Student: Which surface does the nanobody cover on this MarR family transcriptional regulator from Actinomycetes?

The target sequence is MYMSDDNKPIGWWLKELDRLIEASLDSVLATEGLSRRQWQALNAASEEQPIAVALAPFLAGDPAELAAVTDPLAGRGWLDGEQLTPAGRAALDRLTERMTAQRRRLTAGIDATEYAMAVDVLRRMAVNARS

The starting nanobody is QVQLVESGGGSVQAGGSLRLSCAASGTTYLIVKLGWFRQAPGKEREGVAALNTDDGRTYYADSVKGRFTVSLDNAKNTVYLQMNSLKPEDTALYYCAATEAPAGGALRPERYKYWGQGTQVTVSA

Modelled complex:
């Protein structure tokens, strides 16, 4: 038995699921008023990685764009220079709990074997598509 | 519930190489970081290398950068630690660990929920 929209091909489901997963992340970040770039900056700081390096693929090295991401985080007291503060750590912990809860909801009713099979099938399709 | 089983430990002379394996089973699809930790006698457990399973990002302790490589075989749910140019200081019990937490502390043991039993690595001078 298929889901309610079995007319749709795999490509439609891939795009829809990607969109929903991204929206779920944005929803969690919205609870703290964060952008995607700001989330990435906090992650880099939590790993003691230079924020400019972590964000380079997205900002093309523009110092003004970097400051636009990090200045509000410093203003909240979550960053001190490149360093994550205790308040920033607490915010990351809250976000982590919410993200973990959403990942569990995404896989509700899907057992480990089903999930592993889906991932393996998608991986094999990607290999075929490159050939 | 995630179970982790390490293998590949052993004795080797300084300058040698070993490859550690960690087979993961259970609800592994919830895991977002896999890491290798080590503890030498009389020392605190320290992070060695870790991998974020969502984006493939890797993390290394300064003491092992350039010598150790962490990698993941998704088809086998197995994470590897390739250890080259081994030194006597690398002698320790090596643990595989996993966490569902997406951010923070890839090399911090307190951030990891699931742990293996450990595999011994001994490097003689």
């Amino acid at each position: 038995m298929y889901m309610s929209d079995d007319n749709k091909p795999i490509g439609w489901w891939l795009k829809e699921l990607d969109r929903l997963i991204e929206a779920s992340l944005d929803s969690v970040l919205a609870t703290e008023g964060l952008s995607r770039r700001q989330w990435q900056a906090l992650n880099a700081a939590s790993e003691e990685q230079p924020i400019a390096v972590a964000l380079a693929p997205f900002l093309a090295g523009d110092p003004a764009e970097l400051a636009a991401v990090t200045d509000p985080l410093a203003g909240r007291g979550w960053l001190d220079g490149e360093q994550l503060t205790p308040a920033g750590r607490a915010a990351l912990d809250r976000l982590t709990e919410r993200m973990t809860a959403q990942r569990r909801r995404l896989t509700a009713g899907i057992d480990a074997t089903e999930y592993a099979m889906a991932v393996d099938v998608l991986r094999r399709m990607a290999v075929n598509a490159r050939s | 519930q995630v179970q982790l089983v390490e293998s590949g430990g052993g004795s080797v002379q300084a300058g040698g190489s070993l490859r550690l394996s960690c087979a993961a089973s259970g609800t592994t699809y919830l895991i977002v970081k896999l890491g290798w930790f080590r503890q030498a006698p009389g020392k605190e457990r320290e992070g060695v290398a870790a991998l974020n399973t969502d984006d493939g990002r890797t993390y290394y302790a300064d003491s092992v950068k350039g010598r150790f490589t962490v990698s993941l075989d998704n088809a086998k749910n197995t994470v590897y630690l390739q250890m080259n140019s081994l030194k006597p200081e690398d002698t320790a019990l090596y643990y595989c660990a996993a966490t569902e937490a997406p951010a923070g502390g890839a090399l911090r043991p307190e951030r990891y929920k699931y742990w293996g039993q450990g595999t011994q690595v001994t490097v003689s001078a």

Tutor: A mostly helical surface with a few loop residues, mixing charged, polar and hydrophobic side chains. All structures and outcomes here are model predictions, not measurements. Numbering runs sequentially along each chain, without an antibody scheme.

Student: Each variant is compared with the parent sequence, the best design so far. What about G104->D and A106->V in the binder's CDR3?

Tutor: The starting nanobody has no reliable placement on the target, so neither old residue has assignable contacts. The variant is predicted to bind worse, and its position is also uncertain.

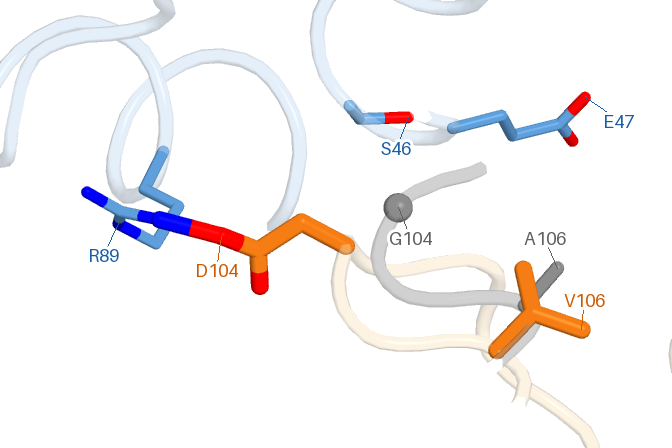
G104->D and A106->V are shown with target S46, E47 and R89, with old side chains gray, new ones orange and target residues blue. These views use one predicted model apiece and draw its polar contacts as dashes; some don't hold up in repeat predictions, and the text doesn't count them.

Student: And Y29->L in CDR1 with E100->Y in CDR3?

Tutor: The original partners are again unknown. Predicted binding is worse. This trades away an aromatic ring at one site and a charge at another, but no trustworthy pose shows which matters.

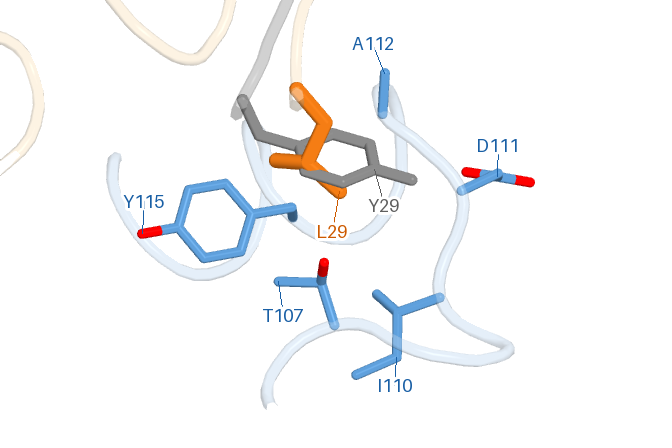
Y29->L is shown with target T107, I110, D111, A112 and Y115.

Student: What if CDR3 takes A103->T and G104->F?

Tutor: These replace two small residues with no established contacts. The pair is predicted to bind worse. The loop may dislike the bulk, though the docking stays too uncertain to tell.

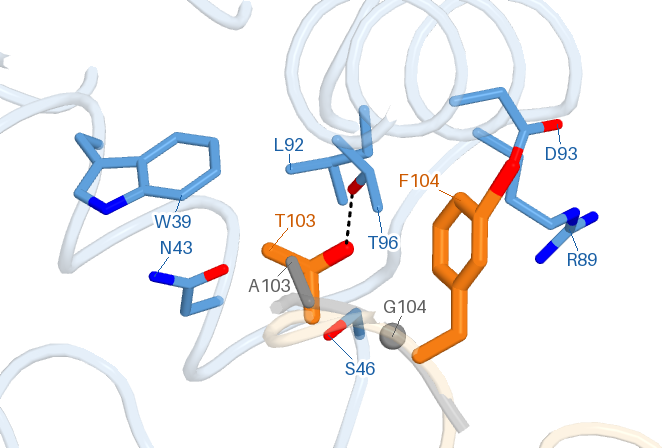
A103->T and G104->F are shown with target W39, N43, S46, R89, L92, D93 and T96.

Student: How about K33->S in CDR1 and A101->G in CDR3?

Tutor: Neither old side chain can be placed against the target. Shortening both gives worse predicted binding, with no dependable interface to explain it.

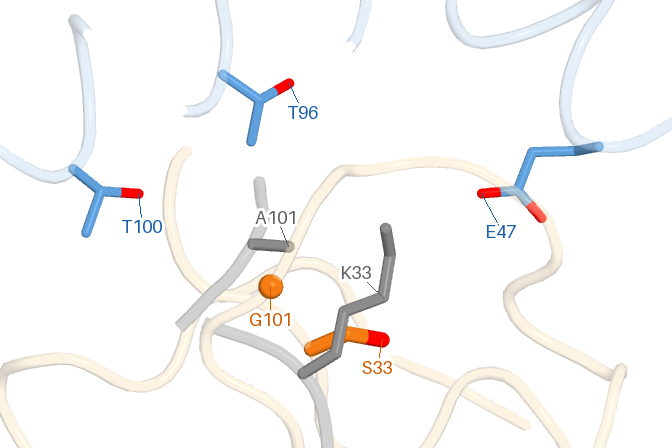
K33->S and A101->G are shown with target E47, T96 and T100.

Student: And K33->R with G104->P and G105->L?

Tutor: The lysine and both glycines lack defined partners. This variant is predicted to bind worse, and its placement is unresolved. Losing two glycines could restrict CDR3, but that is conjecture.

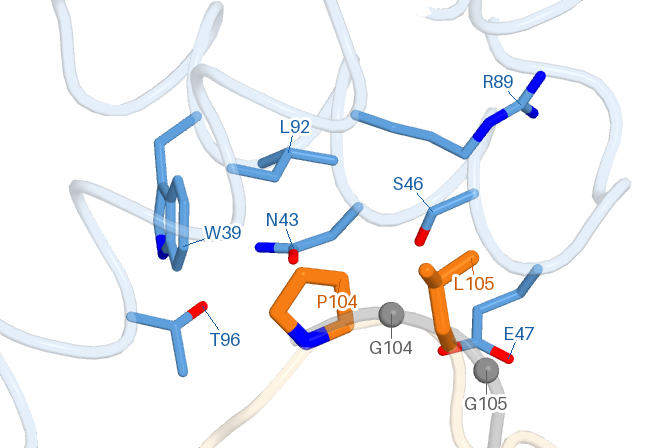
G104->P and G105->L are shown with target W39, N43, S46, E47, R89, L92 and T96.

Student: What do P102->V and A106->S do in CDR3?

Tutor: Neither the proline nor the alanine has known contacts. The variant is predicted to bind better and becomes the parent sequence. A pose emerges: binder V102 rests against target T96 and M99, with a backbone hydrogen bond to T100. Binder S106 hydrogen-bonds to target E47 through both backbone and side chain. A hydroxyl suits that carboxylate and valine suits methionine, so either substitution could contribute.

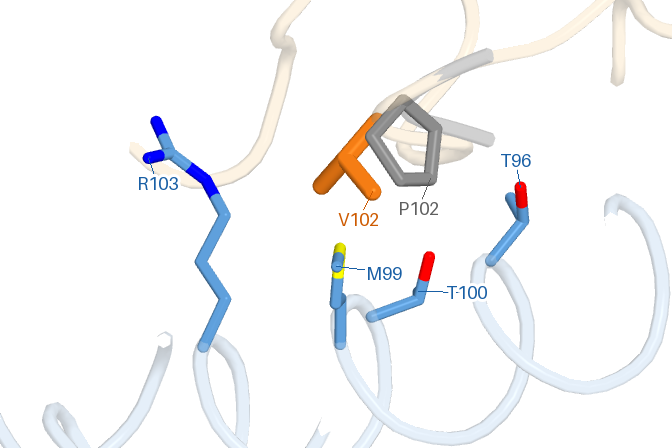
P102->V is shown with target T96, M99, T100 and R103.

Student: What about Y29->Q alone?

Tutor: This CDR1 tyrosine lies against target T107, A112 and Y115. With glutamine, the design is predicted to bind better, so it carries forward. Q29 keeps those neighbors, adds target D111 and hydrogen-bonds to the backbone of target I110. Binder L30 also gains contact with target R104, and framework N74 with target V119. The flexible amide probably suits the exposed backbone of this target loop.

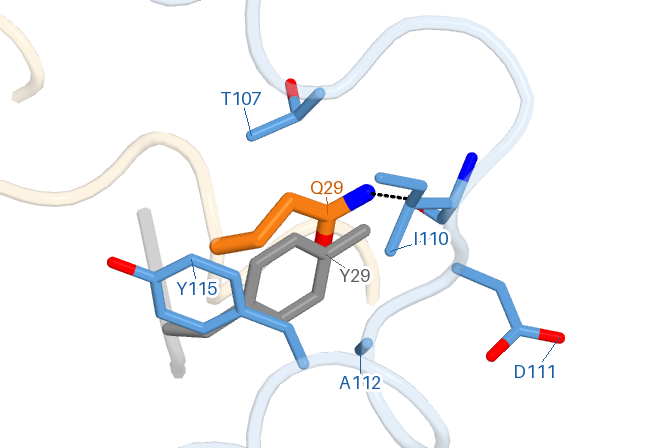
Y29->Q is shown with target T107, I110, D111, A112 and Y115.

Student: Suppose we combine Q29->R, Y59->K and S106->A?

Tutor: Q29 holds that loop, while CDR2's Y59 leans on target E47 and S106 hydrogen-bonds to it. The result is predicted to bind far worse, and no reliable pose remains. Positive charges near D111 and E47 might look attractive, but disturbing both patches together probably costs too much. No single substitution can be blamed.

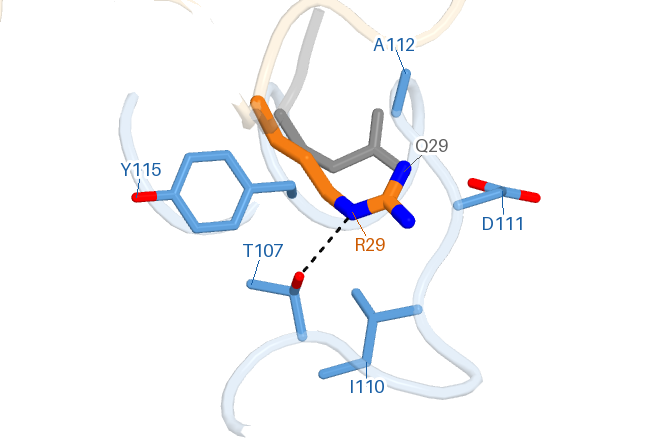
Q29->R is shown with target T107, I110, D111, A112 and Y115.

Student: And Y59->F by itself?

Tutor: The tyrosine sits against target E47. Predicted binding is essentially unchanged, so the parent sequence stays. Phenylalanine makes the same contact, suggesting that the hydroxyl is dispensable.

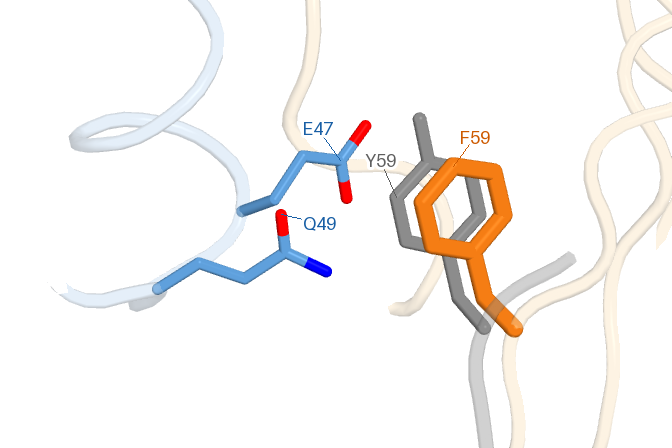
Y59->F is shown with target E47 and Q49.

Student: What happens with T28->V, Q29->H and V102->P?

Tutor: In CDR1, T28 grazes target A112 and Q29 engages the stretch from T107 to Y115. V102 meets target M99. Together, the substitutions are predicted to bind worse. All three new residues retain those contacts, including the hydrogen bond to I110, although binder N74 loses target V119. The contacts leave the decline largely unexplained.

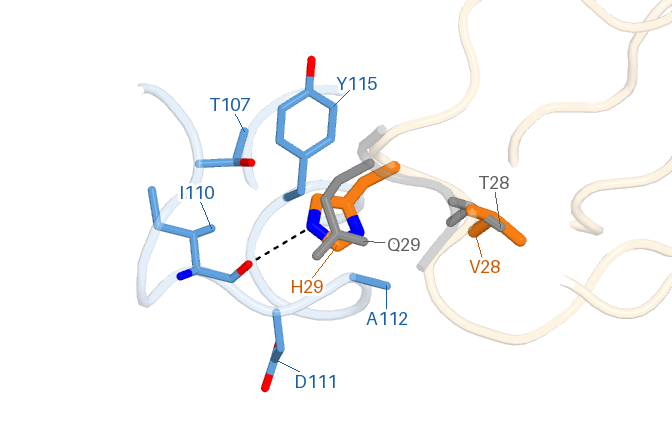
T28->V and Q29->H are shown with target T107, I110, D111, A112 and Y115.

Student: How about T53->R and Y59->F in CDR2, plus G105->Y in CDR3?

Tutor: T53 has no consistent partner, Y59 contacts target E47, and G105 shares a backbone hydrogen bond with target S46. This variant is predicted to bind far better, and all three substitutions enter the parent sequence.

Y105 lies against target S46 and L92, with a backbone hydrogen bond to E47. F59 stays on E47, and R53 only brushes target Y115. Binder D54 gains packing against target R103 and V102 engages target T100, while binder K33 loses its salt bridge to E47. The new ring covering leucine is a plausible cause, since Y59->F alone is neutral, but its effect cannot be separated from that of R53.

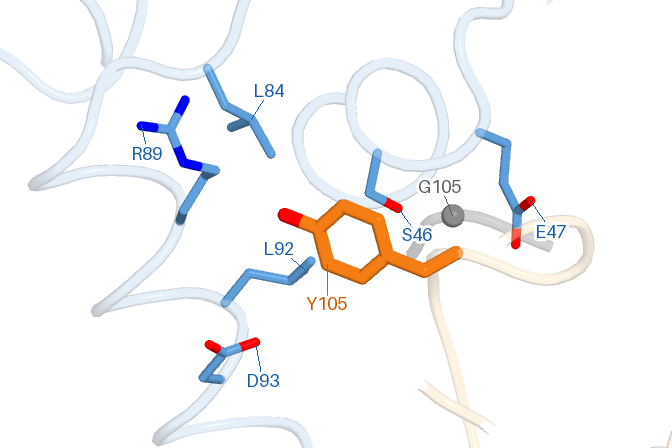
G105->Y is shown with target S46, E47, L84, R89, L92 and D93.

Student: What about I31->Q in CDR1?

Tutor: The isoleucine makes only glancing contact with target R103. Glutamine is predicted to bind worse. It touches R103 just as lightly, and binder K33 even regains its salt bridge to E47, so the contacts offer no explanation. Isoleucine may help shape the loop.

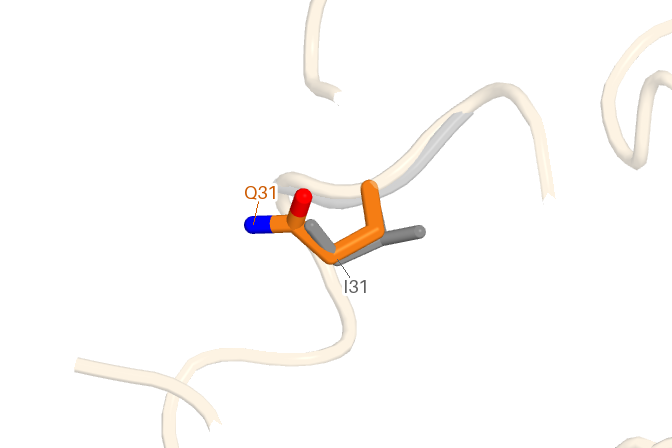
I31->Q is shown with no target residue near enough to draw.

Student: And its neighbor, L30->T?

Tutor: The leucine rests on target R104. The prediction is about level with the parent sequence, which keeps leucine. Threonine only skims target R103 and T107, but binder Q29 picks up packing against target T107 and I110, perhaps compensating.

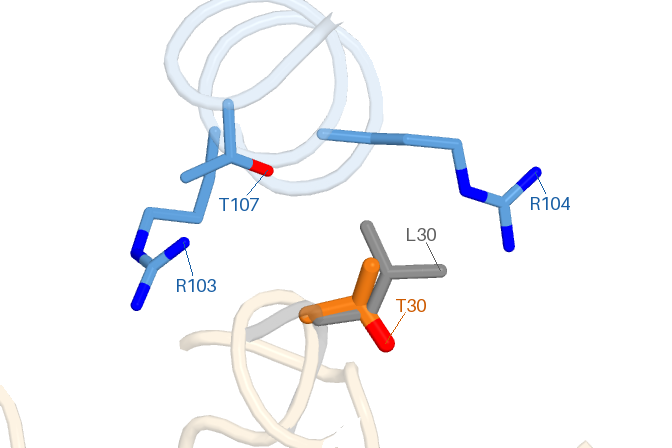
L30->T is shown with target R103, R104 and T107.

Student: What do A103->T and R111->T do in CDR3?

Tutor: Binder A103 nestles against target W39, and binder R111 forms a salt bridge with target D93. Replacing both is predicted to make binding worse. T103 contacts target T96 instead, T111 has no lasting partner, and binder G104 loses its backbone hydrogen bond to target N43. Salt bridges appear from binder K33 and R108 to target E47 and E48, along with a V102 backbone bond to T96. These apparently cannot offset the losses, which may stem from either substitution.

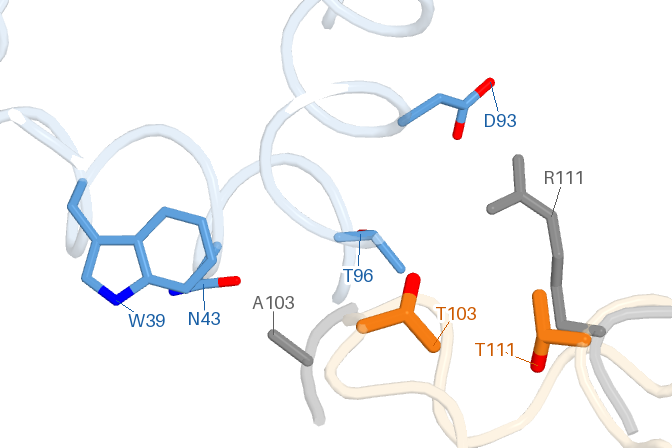
A103->T and R111->T are shown with target W39, N43, D93 and T96.

Student: And V32->L in CDR1 with S106->L in CDR3?

Tutor: V32 sits against target R103, and S106 hydrogen-bonds to target E47. The double leucine variant is predicted to bind far worse. Both leucines keep those neighbors, but the hydrogen bonds from position 106 disappear. Binder D54 loses its packing and salt bridge with R103, and N74 leaves V119. New contacts form, including binder R57 pairing with E47 and the L30 backbone bonding to R103. Leucine beside a carboxylate is a likely liability, though extra bulk at 32 could also displace D54.

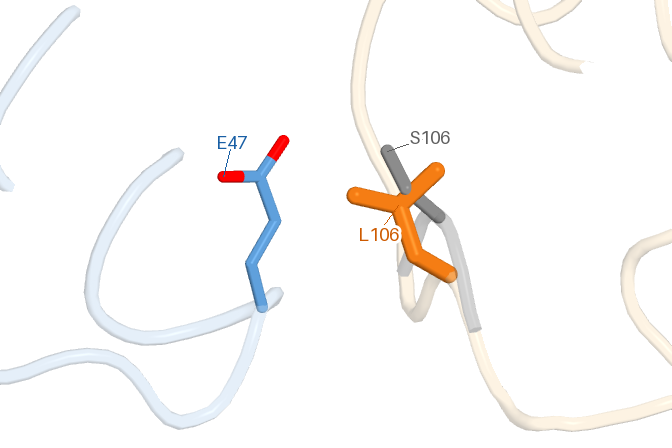
S106->L is shown with target E47.

Student: Which design comes out best overall?

Tutor: The one carrying Y29->Q, T53->R, Y59->F, P102->V, G105->Y and A106->S. It is predicted to bind far better than the start, with a confidently modelled interface.

Its sequence is QVQLVESGGGSVQAGGSLRLSCAASGTTQLIVKLGWFRQAPGKEREGVAALNRDDGRTFYADSVKGRFTVSLDNAKNTVYLQMNSLKPEDTALYYCAATEAVAGYSLRPERYKYWGQGTQVTVSA

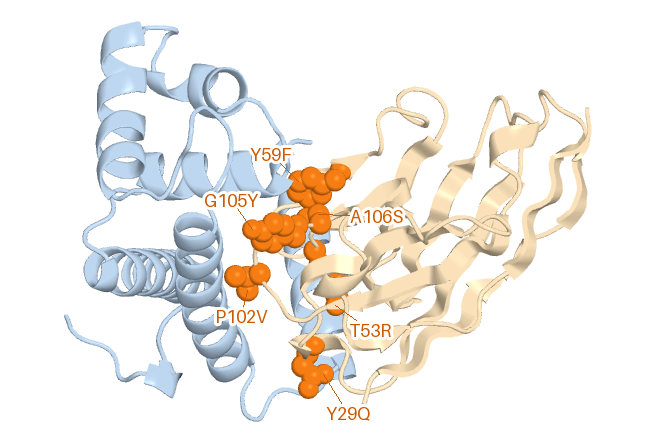
The whole final complex is shown with the target pale blue, the binder pale orange and side chains that differ from the start as orange spheres.

Student: So what does this target want from a binder?

Tutor: The predictions favor glutamine at binder position 29, hydrogen-bonding to the backbone of target I110 and A112 and packing against Y115. In CDR3, they favor valine at 102 against target M99 and T100, a small residue at 103 beside W39, glycine at 104 near N43, tyrosine at 105 over S46 and L92, and serine at 106 bonding to E47. Most of these preferences come from combined substitutions, so they are less certain than the one at 29.

Binder D54, E100 and R111 supply complementary charges for target R103, R104 and D93, respectively. Position 59 accepts tyrosine or phenylalanine, and position 30 leucine or threonine. The predictions argue against glutamine at 31 and, more tentatively, against enlarging 32 or 103, removing the charge at 111 or losing the hydroxyl at 106. A new salt bridge to E47 is not enough by itself, since it appears in several variants predicted to bind worse.